Interviewer: The target is a DUF1285 domain-containing protein from Syntrophobacteraceae.

Target sequence: MSDNTLPSDQAHAHATPANEEDVLIFVDREGDWFYGNRPIIRKEILETFYQCLRLTRDGRYVLEWQGRLYPIAVADTPFVITRVDHLTDEFGRAQIQLTFKHLSETEILDPSTLWVGPENVLYCRVRQSRFPARFSRPAYYQVAQWIEPVDHARFALRLGDGLYPIAQPPDDAAAAPSRL

Starting minibinder: MSEEEKEKIKEKMKELEEKMMELFEEFNENGVDKEEMKKLIEEAKEMMKNPKFSKMSYKQGIALLFLYVAVNQ

The two are predicted to dock like this:
């Protein structure tokens, strides 16, 4: 997905739309999409919506279509990881492949982007770090097989010879949960 | 353009919006006939040539996006 992120101060002018109507598209914590109260279930629609999805520099989610921006509401993250697979690449290096809810294409985890957020939920960044992604509980239990303690309070992901610390927010940052 | 002509255009846009959303909901649930959607998309394109379409509402834009998705799958 190409980078269509707007400059931060200009994004306010475009992402603060004329409020002619309520925001109609909502993505819940489980990654399910809704129009009003109705679930959007057709995969063709969902895949296209992910292709149009942008995150502005001031932290708002929009669908960008034909030069217009359509704000959407996202409860936590728009990407939800439903499954991981432990793979070996062509050079023998260990990798973790991410499968996302609603999407056929997978992505290789960038393990340097892992963090633990509120309620002990695991997150990473995807699409060249443009978006946060939430691990579903089942995907977390899969990836936990390769998570090791580093000390009493810290954990890291083991991939072959590599060990990637999993970021935890400072105590002050944990008390201020919604920066996004 | 007269106020009467503006009002007629608004009413036509509202009718098109409602039909587009009905077909989207049917596609979302049941996978409706793409030819009917193609016809509505062409009608919407013709109405968009009117300068008033530079003020297309959020709902109208979303409805058109939904139809384009259905047709191009």
């Amino acid at each position: 997905m190409s980078d269509n992120t707007l400059p931060s101060d200009q994004a306010h002018a475009h992402a603060t739309p004329a409020n002619e109507e309520d925001v109609l598209i909502f993505v819940d914590r489980e990654g399910d999409w809704f129009y009003g109260n109705r679930p959007i279930i057709r995969k063709e629609i969902l895949e296209t919506f992910y292709q149009c999805l942008r995150l502005t520099r001031d932290g708002r989610y929009v669908l960008e279509w034909q030069g217009r921006l359509y704000p959407i509401a996202v409860a936590d993250t728009p990407f939800v990881i439903t499954r991981v697979d432990h793979l070996t690449d062509e050079f023998g290096r260990a990798q973790i492949q991410l499968t996302f809810k609603h999407l056929s294409e997978t992505e290789i985890l960038d393990p340097s982007t892992l963090w633990v957020g509120p309620e002990n939920v695991l997150y990473c960044r995807v699409r060249q770090s443009r978006f946060p992604a939430r691990f579903s509980r089942p995907a977390y239990y899969q990836v936990a097989q390769w998570i090791e303690p580093v000390d009493h309070a810290r954990f890291a992901l083991r991939l072959g010879d590599g060990l990637y610390p999993i970021a935890q927010p400072p105590d002050d940052a944990a008390a201020a949960p919604s920066r996004l | 353009m007269s106020e009467e002509e503006k009002e007629k255009i608004k009413e036509k846009m509202k009718e098109l919006e409602e039909k587009m959303m009905e077909l989207f909901e049917e596609f979302n649930e049941n996978g409706v006939d793409k030819e009917e959607m193609k016809k509505l998309i062409e009608e919407a394109k013709e109405m968009m040539k009117n300068p008033k379409f530079s003020k297309m509402s959020y709902k109208q834009g979303i409805a058109l996006l939904f139809l384009y998705v259905a047709v191009n799958q």

Designer: Every structure and outcome here comes from computational prediction, and none has been measured.

Interviewer: What does A44M+L65F do in the first round?

Designer: It is predicted to bind more tightly and becomes the working design. On binder helix 3, Leu65 lies against the target's Phe49 and Trp65. The larger phenylalanine keeps both and reaches Cys52 and Leu63, plausibly filling this hydrophobic patch better. Binder position 44 makes no lasting contact before or after, though the edits are not separated.

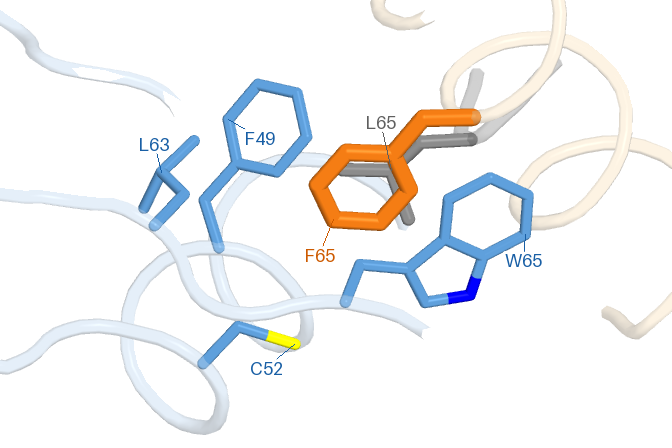
L65F beside target Phe49, Cys52, Leu63 and Trp65, with the old side chain gray, the new one orange and target residues blue. Dashes in these pictures mark polar contacts in a single prediction; the text follows the consensus of the predictions, so the two can differ.

Interviewer: And E25D+S57M+K59M?

Designer: Predicted binding is far weaker, with no reliable placement on the target. Binder Glu25 forms a salt bridge with target Arg38, which the shorter aspartate may struggle to reach. The binder's Ser57 and Lys59 only graze the target, but any of these edits could be responsible.

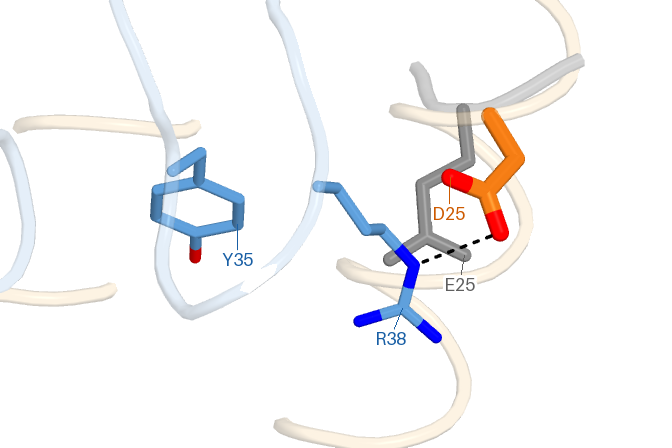
E25D with target Tyr35 and Arg38.

Interviewer: What about M21E?

Designer: The design is predicted to bind more weakly. Met21, on binder helix 1, rests against target Tyr35. Glutamate hydrogen-bonds to that tyrosine instead, while binder Phe24 loses target Ile45. The bond probably doesn't repay putting a charge beside nonpolar packing.

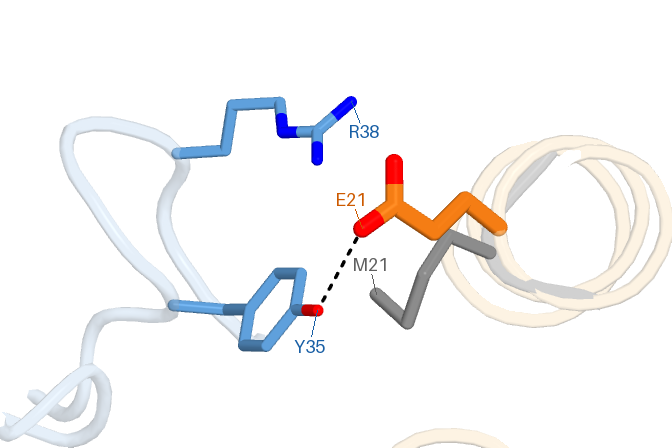
M21E with target Tyr35 and Arg38.

Interviewer: How does E29K fare?

Designer: It is expected to bind more weakly. Either side chain at this binder position only brushes target Arg42, so the contacts don't explain it.

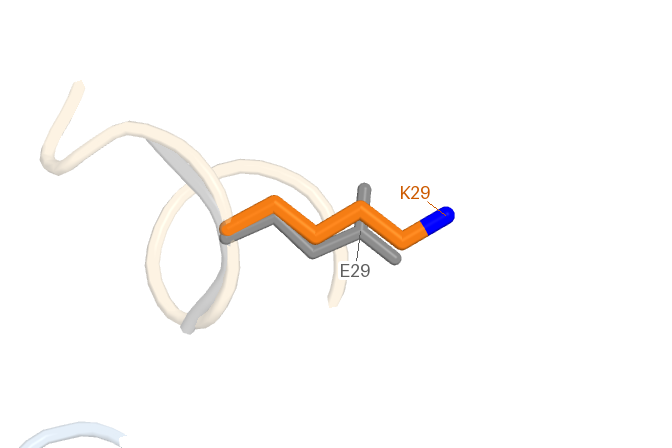
E29K, with no target residue near enough to draw.

Interviewer: Next is F27Y+K59R+L67A.

Designer: This is predicted to bind more tightly, and all three edits stay. Binder Tyr27 keeps phenylalanine's backbone hydrogen bond to target Arg42 and its packing against Arg42 and Ile45, which binder Asn28 now touches too. The binder's Arg59 and Ala67 have no persistent contacts, and no single edit can be credited.

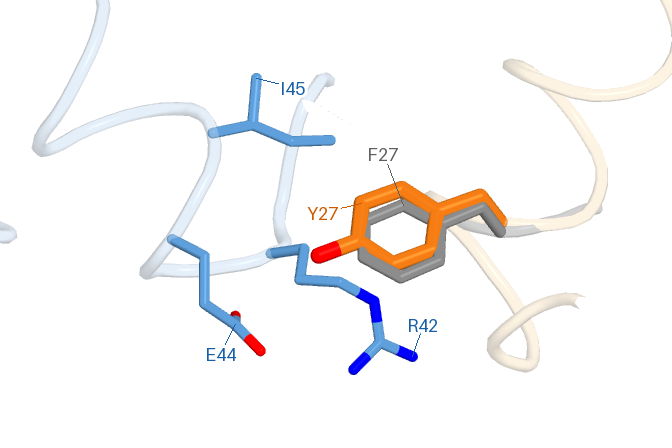
F27Y with target Arg42, Glu44 and Ile45.

Interviewer: What happens with I62V?

Designer: Predicted binding tightens, so the valine is kept. Binder residue 62 trades target Tyr70 for Leu24, and binder Tyr58 gains target Val23. A smaller hydrophobic side chain may let helix 3 settle against that stretch.

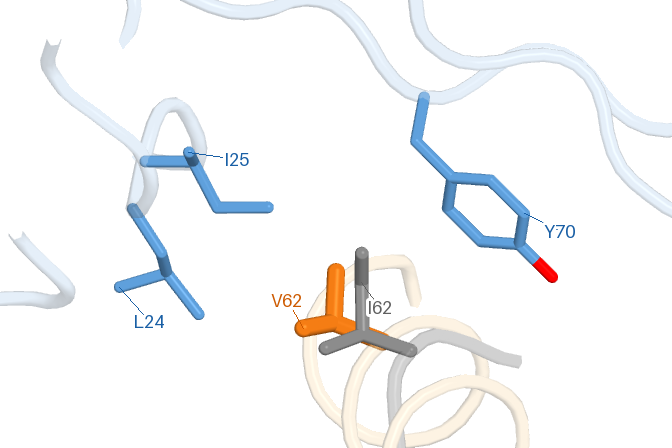
I62V with target Leu24, Ile25 and Tyr70.

Interviewer: And M21E+E29K together?

Designer: The pair is predicted to bind much more weakly. Binder Met21 only skims target Leu24 and Tyr35 here, whereas glutamate packs and hydrogen-bonds with Tyr35. However, binder Lys29 lacks a steady partner, and binder Glu25 loses its packing on target Arg38. Each edit was also unfavorable alone, so their costs may combine.

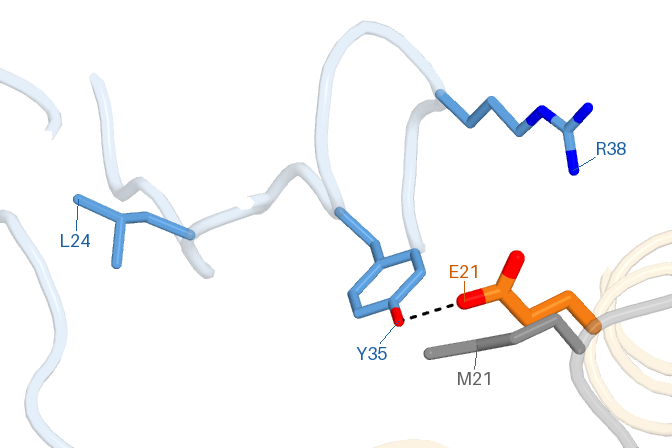
M21E with target Leu24, Tyr35 and Arg38.

Interviewer: What comes of E29G+N30H+Q73F?

Designer: Weaker binding is predicted. Binder His30 gains a backbone hydrogen bond to target Arg42, while Gly29 loses a glancing contact there and may loosen helix 1. At the binder's tip, Phe73 lies against target Glu44 as glutamine did, perhaps a poor match for a charged neighbor.

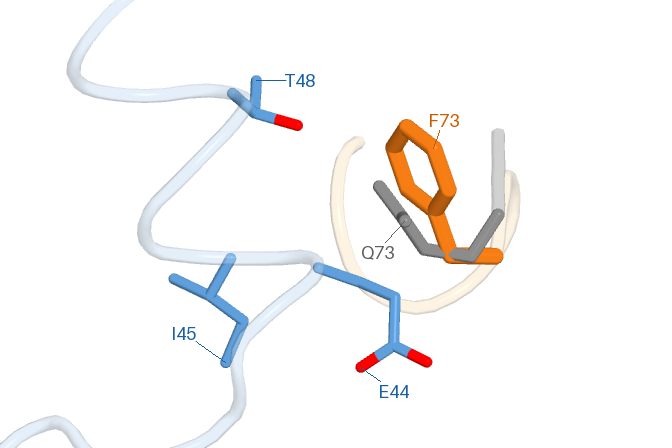
Q73F with target Glu44, Ile45 and Thr48.

Interviewer: What about E29K+A70V?

Designer: It is predicted to bind more tightly and becomes the working design. Binder Lys29 now makes a backbone hydrogen bond to target Arg42, and binder Tyr27 hydrogen-bonds to target Glu44. Binder position 70 has no stable contact with either side chain. Since E29K alone was unfavorable earlier, the gain may depend on the valine or on the intervening edits.

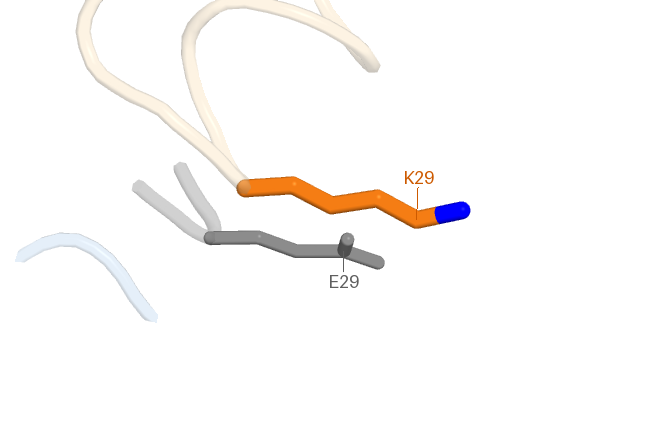
E29K, with no target residue within drawing range.

Interviewer: And G61R?

Designer: The prediction is tighter binding, and the edit carries forward. Binder Gly61 grazes target Tyr70, and arginine adds only a light touch on Arg68. Nearby, though, binder Arg59 forms a salt bridge with target Asp22, while the binder's Tyr58 and Val62 gain target Glu20 and Val23, respectively. The benefit may be indirect, with glycine's replacement steadying helix 3.

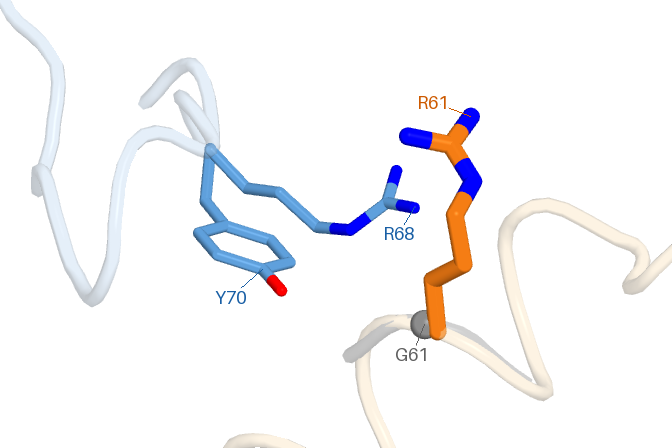
G61R with target Arg68 and Tyr70.

Interviewer: How does F24D+R59E+N72G do?

Designer: It is predicted to bind far more weakly, and no trustworthy complex emerges. Binder Phe24 packs against target Tyr35 and Ile45, a poor setting for aspartate. R59E puts a negative charge where arginine paired with target Asp22, near Glu20. Both are plausible causes, while binder Asn72 only brushes target Trp65.

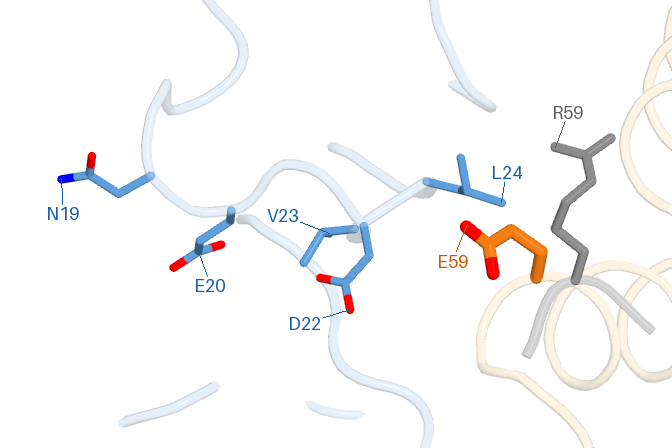
R59E with target Asn19, Glu20, Asp22, Val23 and Leu24.

Interviewer: What about M21L+F24L+N30Q?

Designer: Predicted binding weakens sharply. Both new binder leucines hardly reach target Tyr35, and position 24 loses target Ile45. Binder position 30 stays marginal, but the binder's Tyr27, Asn28 and Lys29 lose their backbone hydrogen bonds to target Arg42. Being hydrophobic seems insufficient here; reach and shape probably matter too.

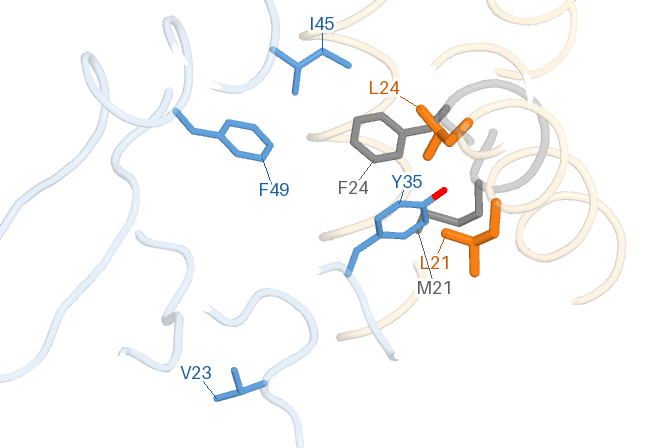
F24L and M21L with target Val23, Tyr35, Ile45 and Phe49.

Interviewer: And N28D+K29A+R59I?

Designer: This is predicted to bind more weakly. Binder Asn28 hydrogen-bonds to the backbone of target Pro39, Ile41 and Arg42. Aspartate loses the Pro39 bond, presumably because it cannot donate to a carbonyl. Binder Ala29 retains the backbone bond to Arg42, but Ile59 gives up the salt bridge to target Asp22. Either loss could matter.

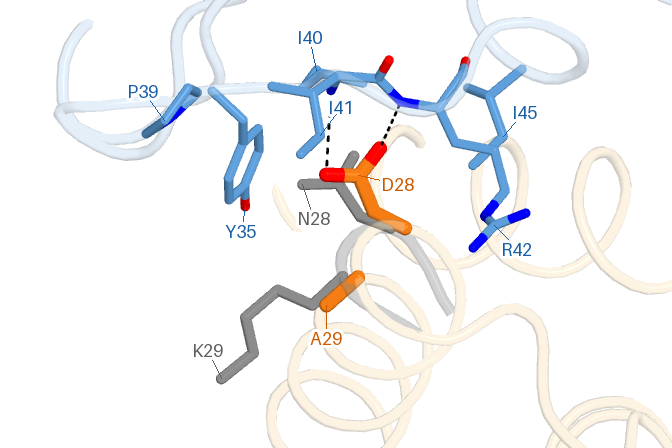
N28D and K29A with target Tyr35, Pro39, Ile40, Ile41, Arg42 and Ile45.

Interviewer: What does N30K+F66L do?

Designer: It weakens predicted binding. Binder Phe66 spans target Ile25, Tyr35 and Phe49, while leucine reaches only Phe49. Binder position 30 just skims target Arg42 either way, so the missing ring is the likelier cause.

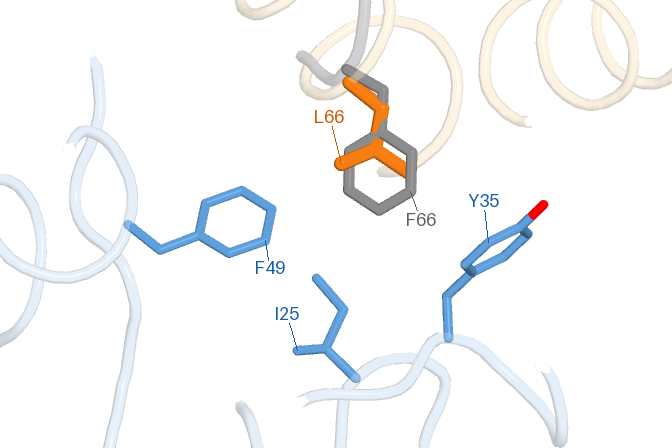
F66L with target Ile25, Tyr35 and Phe49.

Interviewer: And Y27K?

Designer: The design is predicted to bind more weakly. Binder Lys27 keeps the backbone bond to target Arg42 and the Ile45 contact, but no longer packs on the arginine, and binder Asn28 loses a backbone bond to it. An aromatic ring probably suits Arg42 better than another positive charge.

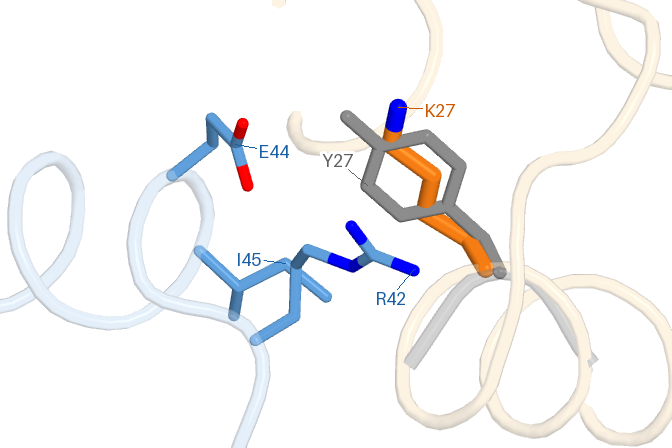
Y27K with target Arg42, Glu44 and Ile45.

Interviewer: Which design is best overall?

Designer: The working design from round ten, carrying F27Y+E29K+A44M+K59R+G61R+I62V+L65F+L67A+A70V. It has a confidently modelled interface and is predicted to bind far more tightly than the start.

Final sequence: MSEEEKEKIKEKMKELEEKMMELFEEYNKNGVDKEEMKKLIEEMKEMMKNPKFSKMSYRQRVALFFAYVVVNQ

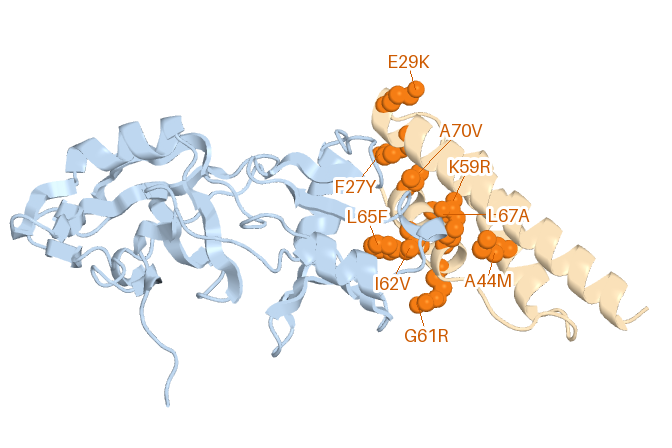
The final complex, with the target pale blue, the binder pale orange and side chains that differ from the start as orange spheres.

Interviewer: So what does this target want from a binder?

Designer: The predictions favor large hydrophobic side chains across the target's Tyr35, Ile45, Phe49 and Trp65: binder Met21, Phe24, Phe65 and Phe66, supported by Tyr68 and Val69. At binder position 62, the smaller valine is preferred to isoleucine.

At the end of helix 1, they favor an aromatic residue at 27 against target Arg42, and Asn28 to bond with the target's loop backbone. On helix 3, they favor Arg59 facing target Asp22, and arginine over glycine at 61.

They disfavor glutamate at binder position 21 and lysine at 27. From combined edits, and so less certainly, they also argue against leucine at 21, 24 or 66, aspartate at 24, 25 or 28, and losing the positive charge at 59.